User: The target is the IrrE N-terminal-like domain-containing protein from Bacteria candidate phyla.

Target sequence: MPSTNSLLDKLSSQFPELHFVEGNRFHWQPTKKTIQYDLSDTSFDAHLLHEASHAVLKHTSYQRDIDLIKMERDAWEYAKVTLGPQFDVIIPAAIIHNDMDTYRDWLHERSTCPTCKATGLQIQKKLYQCISCRQTWRVNDARICALRRYKIT

Starting minibinder sequence: DDDDDDDDFFLLLIAANSELRKVFKKQGKEKMEQLLKQKQEQFAKNFPDAKEALRRIAENILRNQ

All structures and binding outcomes here are computed predictions, not laboratory measurements.

In the first round, what does S18R do in the binder's first helix?

Model: It is predicted to impair binding, so the starting design stays. S18 lies against the target's R104 and H108 and hydrogen-bonds to its D105. The arginine variant has no reliable modelled placement, but a long, positive side chain plausibly fits poorly so close to target R104.

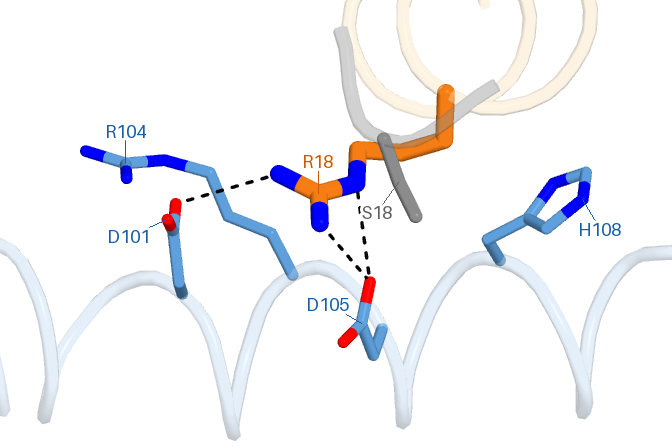
S18R is shown with target D101, R104, D105 and H108, with the old side chain in gray, the new one in orange and target residues in blue. Dashes in these pictures mark polar contacts in a single prediction; the discussion ignores those that don't recur across predictions.

User: What about E19T+Q42W, in the first and second helices?

Model: The pair brings a large predicted loss and is dropped. Originally, E19 rests against target H108, while Q42 only grazes target A118 and I131. The altered binder cannot be positioned with confidence, and the loss cannot be assigned to either substitution alone.

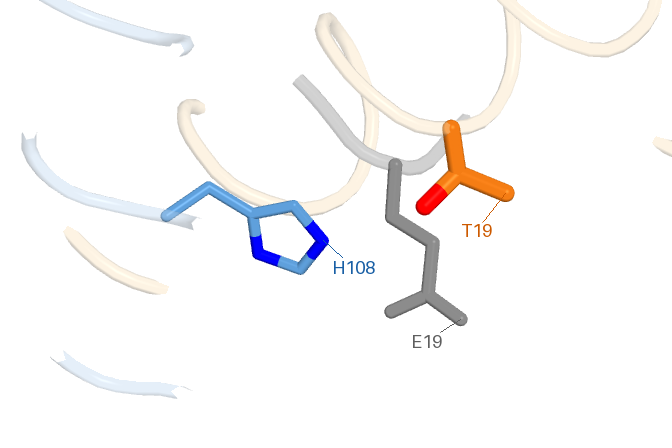
E19T is shown beside target H108.

User: How does K22A, in the first helix, fare?

Model: Binding is predicted to suffer, and K22 stays. The lysine forms a salt bridge with target D105, which alanine has neither the charge nor the reach to make. That is a likely cause, though the variant's modelled arrangement is too uncertain to confirm it.

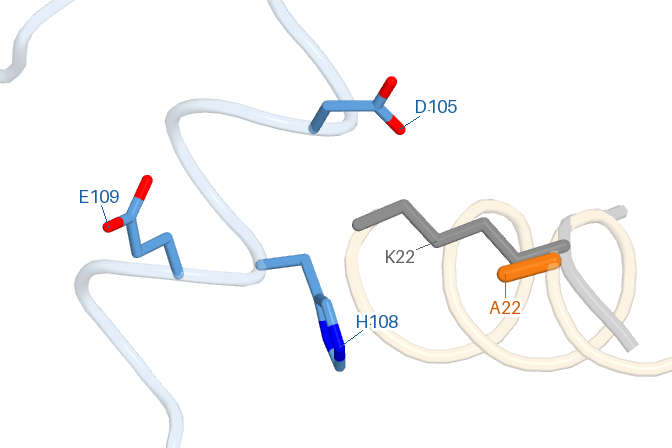
K22A is shown with target D105, H108 and E109.

User: And L12F+A15D, both in the first helix?

Model: This round gives a large predicted loss, so neither is kept. L12 contacts target T119 and L121, and A15 sits against target H108. No dependable complex emerges for the variant. Phenylalanine may crowd its neighbors, or aspartate may bury a charge at a close contact, but the two effects are not separated.

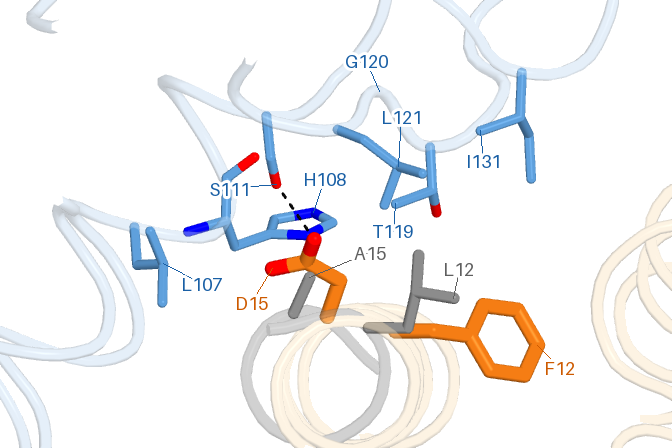
L12F+A15D is shown with target L107, H108, S111, T119, L121 and I131.

User: What happens with N17H, on the same helix?

Model: It is predicted to improve binding greatly, and this becomes the best design so far. Like the asparagine, H17 lies against target R104. Elsewhere, binder F10 gains contact with target I69 and binder L11 with target I66, while binder D7 is no longer close to the like-charged target D67. The ring may offer the arginine a broader surface and settle the helix, though these modest changes only partly explain so large a gain.

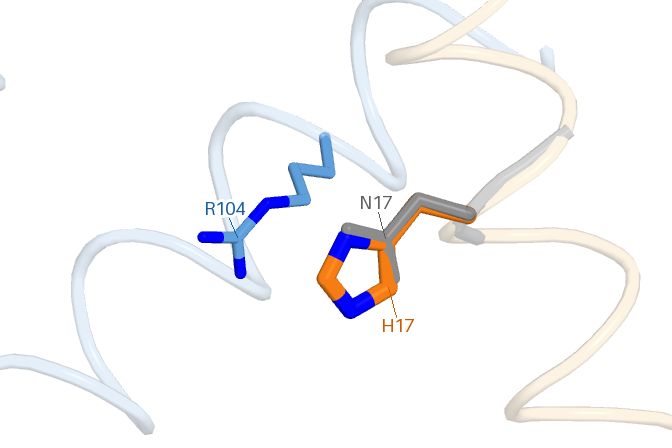
N17H is shown beside target R104.

User: With H17 in place, what does S18R do?

Model: The predicted loss is large, and serine is retained. S18 still touches target R104 and H108 and hydrogen-bonds to target D105, whereas the arginine version again lacks a trustworthy placement. Losses in both backgrounds suggest that this spot suits a small polar side chain.

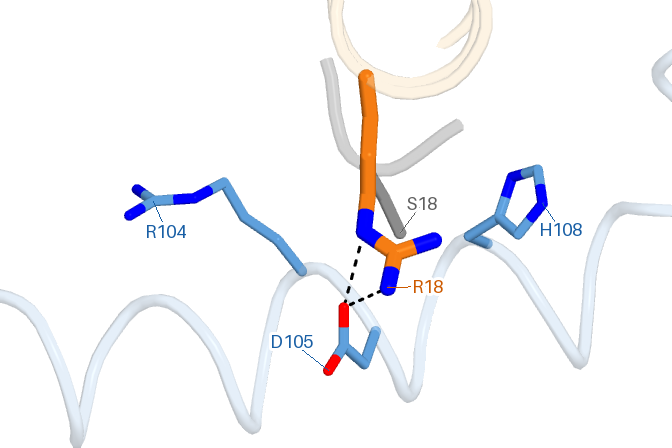
S18R is shown with target R104, D105 and H108.

User: What about D8I, early in the first helix?

Model: Predicted binding is essentially unchanged, so D8 stays. Aspartate touches target L121, and isoleucine reaches target I131 as well. Binder L11 also picks up target T119, but binder D7 loses its packing against target R64 and its salt bridge to target K70, and binder S18 loses contact with target R104. These shifts may cancel out.

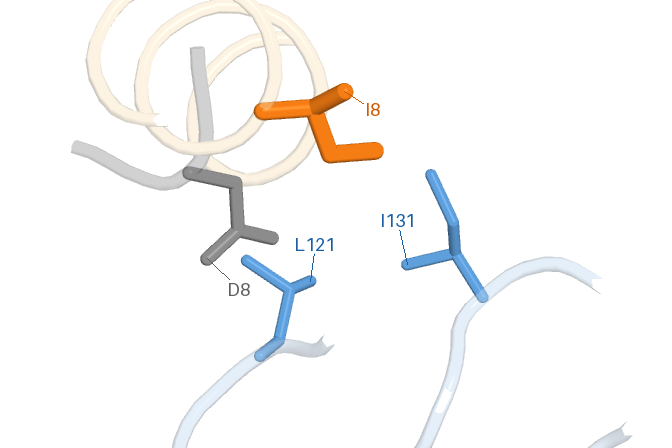
D8I is shown with target L121 and I131.

User: And D7M, next door?

Model: That substitution is predicted to impair binding and is not kept. D7 touches target R64 and I66 and forms salt bridges with target R64 and K70. Methionine lies against the same residues but cannot pair with their charges. Binder I14 gains target I66, while binder F10 loses target I69. Nonpolar contact seems a poor replacement for an acid beside this positive patch.

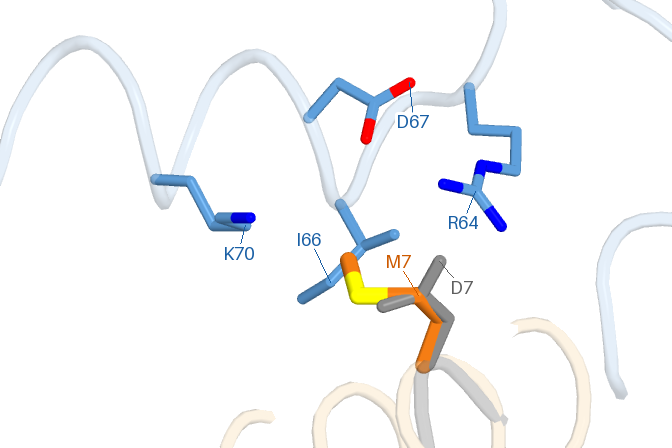
D7M is shown with target R64, I66, D67 and K70.

User: How does R21Q, farther along that helix, turn out?

Model: It causes a large predicted loss, so R21 remains. Arginine forms salt bridges with target D101 and D105, while the shorter, neutral glutamine only brushes D101. Binder F10 and I14 also lose target I69, and binder D7 nears the like-charged target D67, although binder F43 gains target I131. The charge pairing probably anchors this part of the helix.

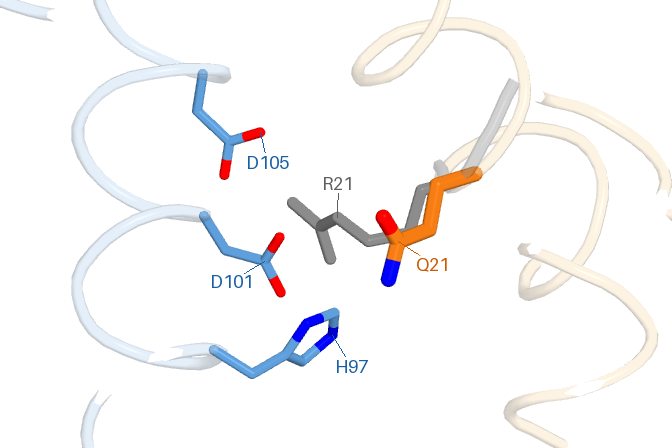
R21Q is shown with target H97, D101 and D105.

User: What does A15Y do?

Model: It is predicted to impair binding severely and is discarded. Alanine's methyl group sits against target H108, and with tyrosine there the binder has no credible modelled position. A reasonable inference is that the site lacks room for a large ring.

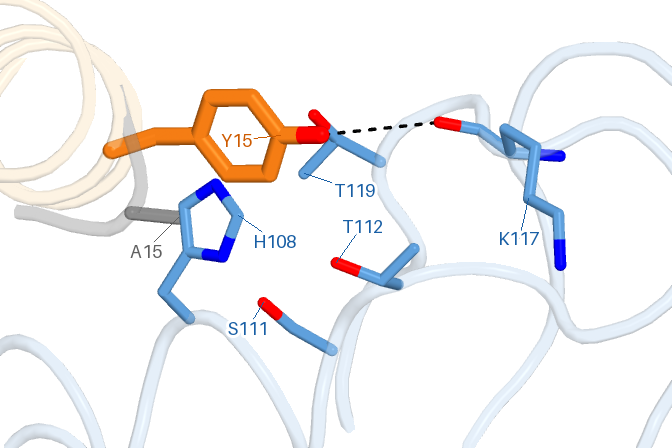
A15Y is shown with target H108, S111, T112, K117 and T119.

User: What about F10K, also in the first helix?

Model: The result is a predicted loss, and F10 is kept. Its ring nestles against target I66, I69 and K70. Lysine gives up that packing and puts a positive charge near target K70. Binder L11 also loses target I66, and binder D7 approaches target D67. Both lost hydrophobic contact and charge repulsion probably contribute.

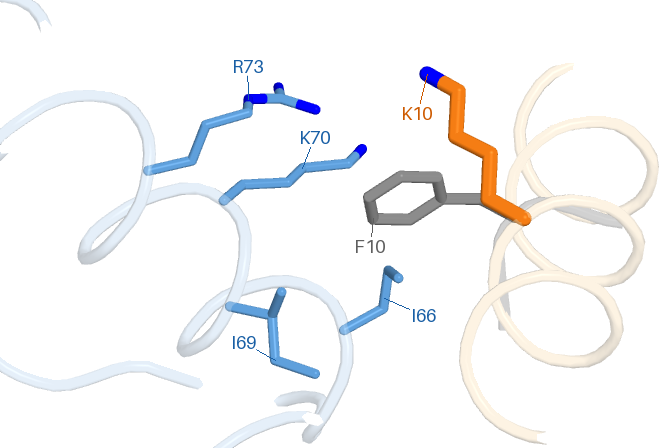
F10K is shown with target I66, I69, K70 and R73.

User: And L11H, one position along?

Model: This is a predicted gain, and H11 joins H17 in the best design so far. Histidine keeps leucine's contacts with target I66 and L107, adds target L121 and Y128, and hydrogen-bonds to target S111. Binder D7 loses target I66 and moves near target D67, but the trade appears worthwhile. A compact ring with a polar nitrogen seems well matched to a mostly hydrophobic pocket containing a serine.

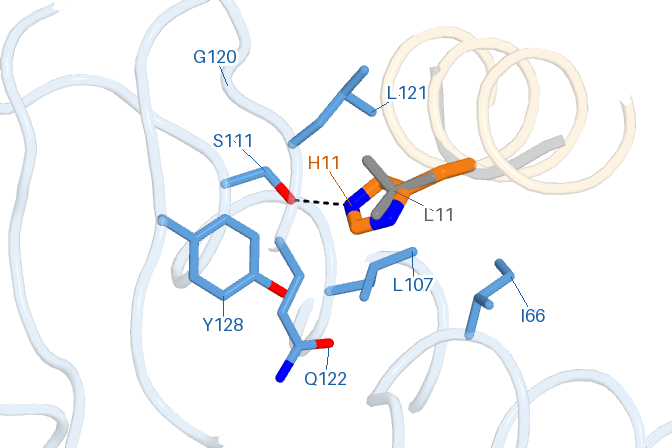
L11H is shown with target I66, L107, S111, L121 and Y128.

User: What comes of A15V+F43Y, in the first and second helices?

Model: Together they are predicted to improve binding, and both are carried forward. V15 keeps alanine's contact with target H108 and adds target L107 and T119. F43 has no steady target contact in the preceding design, and Y43 only skims target T119 and I131. Binder D7 also regains target I66 and leaves target D67. Valine may fill a space too tight for tyrosine, but neither substitution is tested alone, so the gain belongs to the pair.

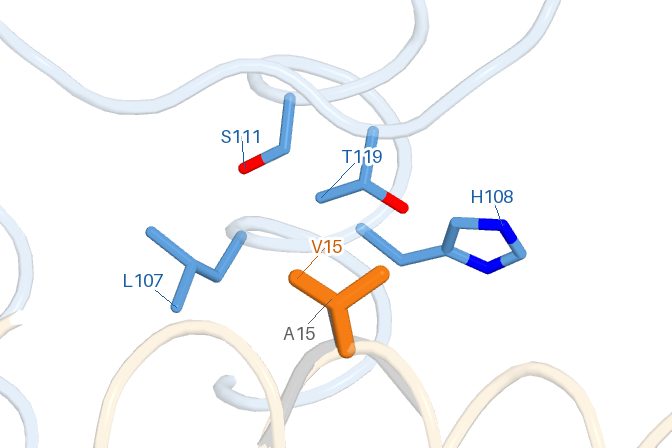
A15V is shown with target L107, H108, S111 and T119.

User: How about I14M+Q42D, on the same two helices?

Model: Predicted binding stays about level, and the best design so far is unchanged. Methionine touches target I69, R104 and L107 just as isoleucine does, and D42 loses only glutamine's faint contact with target I131. Unless opposing effects cancel, binder position 14 appears to accept either hydrophobic side chain.

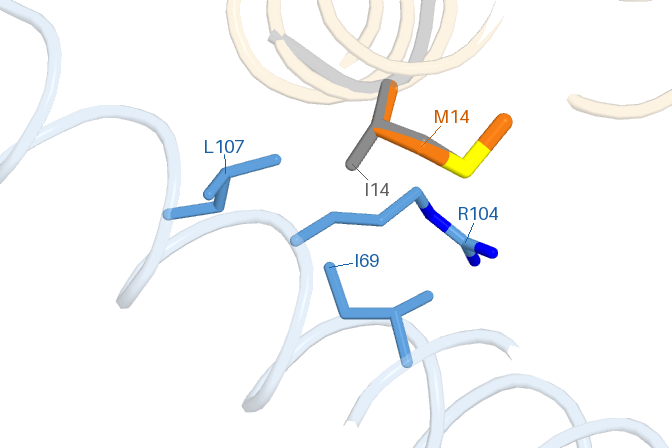
I14M is shown with target I69, R104 and L107.

User: What does F10V+R21K do?

Model: A predicted loss follows, so neither is adopted. Valine makes no steady contact where phenylalanine meets target I66, I69 and K70. Lysine keeps arginine's salt bridge to target D101 but not the one to D105. Binder K22 also loses a hydrogen bond to target H108, and binder N64, in the third helix, loses target H97. Shorter reach at either substituted position could be responsible.

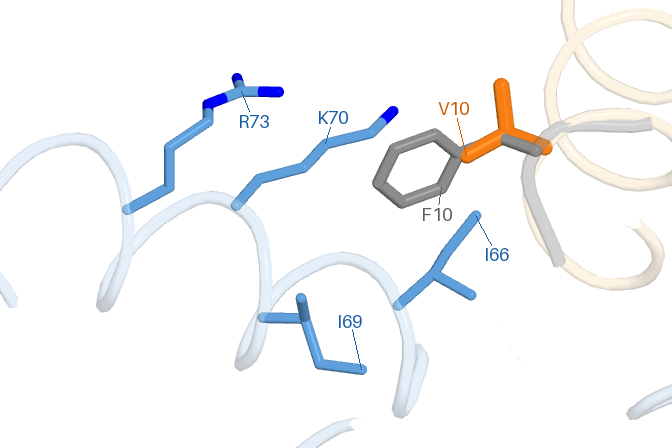
F10V is shown with target I66, I69, K70 and R73.

User: And H11Y+Y43L?

Model: The combination is predicted to impair binding, so H11 and Y43 stay. Y11 still touches target I66, L107 and L121 and spreads over S111, T119 and G120. However, it loses target Y128 and exchanges the hydrogen bond to target S111 for one to the G120 backbone. Binder D8 and L12 lose target L121, L12 also loses target T119, and L43 lacks tyrosine's light contacts. The larger ring at position 11 may displace its neighbors, though Y43L could share the blame.

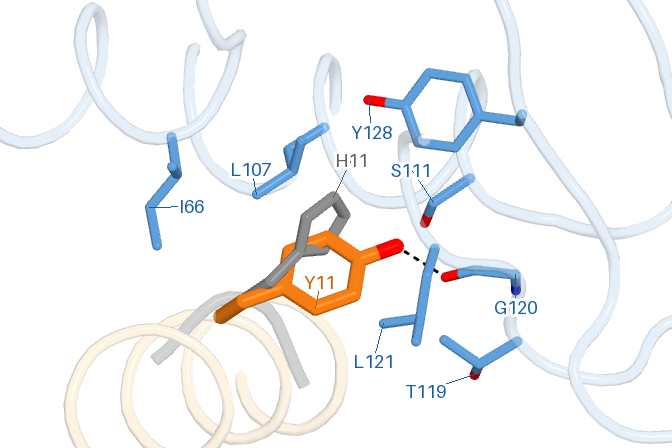
H11Y is shown with target I66, L107, S111, T119, G120, L121 and Y128.

User: What happens with F10Y+S18L?

Model: This round is a predicted loss, and the pair is set aside. Y10 keeps target I66 and K70 and hydrogen-bonds to target R73, but loses I69. L18 still touches target R104 and H108, without serine's hydrogen bonds to target D105 and H108.

Binder D4 gains a salt bridge to target R64 and binder E19 a hydrogen bond to target H108. Against that, binder I14, H17 and R21 lose packing with target I69, R104 and D101, respectively. The helix seems to sit less snugly, which fits a preference for a small residue at position 18 without isolating it.

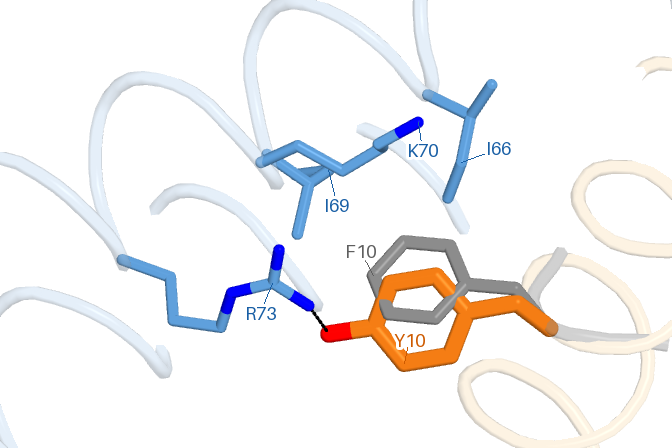
F10Y is shown with target I66, I69, K70 and R73.

User: What about D8K?

Model: There is no appreciable predicted change, and D8 is retained. Lysine touches target L121 just as aspartate does. Since acidic, basic and hydrophobic side chains fare alike, this contact seems to depend little on chemistry.

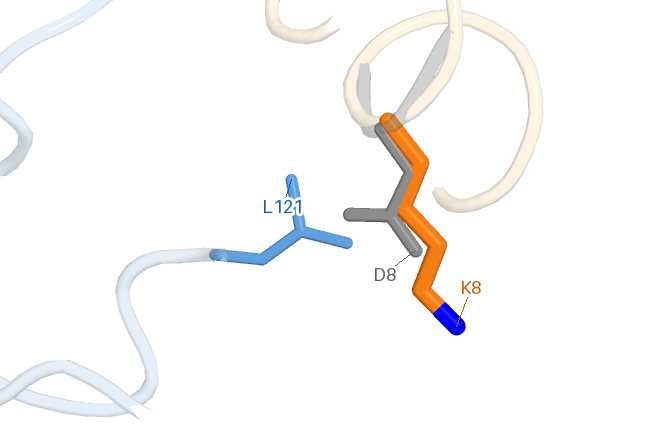
D8K is shown beside target L121.

User: Which design is best overall?

Model: It carries L11H+A15V+N17H+F43Y, with a large predicted gain over the start and a confidently modelled interface.

Final sequence: DDDDDDDDFFHLLIVAHSELRKVFKKQGKEKMEQLLKQKQEQYAKNFPDAKEALRRIAENILRNQ

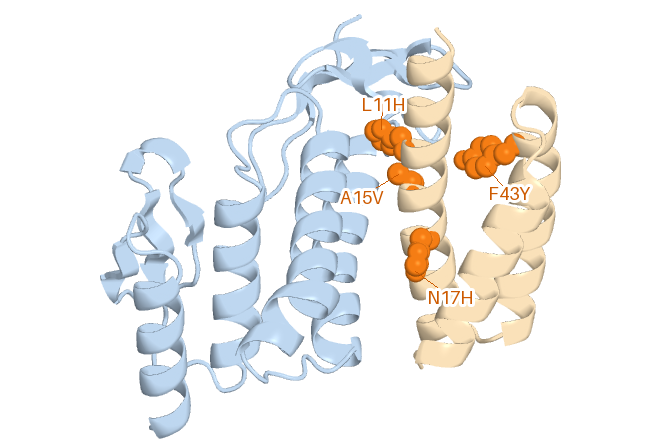
The whole final complex is shown with the target in pale blue, the binder in pale orange and the side chains that differ from the start as orange spheres.

User: What does this target want from a binder?

Model: The predictions favor an interface carried by the binder's first helix, with a largely hydrophobic middle and complementary charges on either side. At one end, an acid at binder position 7 pairs with target R64 and K70. At the other, binder R21 bridges target D101 and D105, and binder K22 also pairs with D105.

Between them, the predictions favor phenylalanine at position 10 against target I66, I69 and K70, and histidine at 11 to combine packing with a hydrogen bond to target S111. Position 14 appears to take isoleucine or methionine. Position 15 suits a small hydrophobic residue, with valine favored when accompanied by Y43. Histidine at 17, against target R104, gives the largest predicted gain, and serine at 18 supplies hydrogen bonds to target D105 and H108. Position 8 tolerates varied chemistry.

The predictions argue against removing the charges at binder positions 7, 21 and 22, and against lysine at 10, tyrosine at 15 or arginine at 18. Valine or tyrosine at 10, tyrosine at 11, aspartate at 15, leucine at 18 and lysine at 21 also look unfavorable, though that evidence comes only from paired substitutions.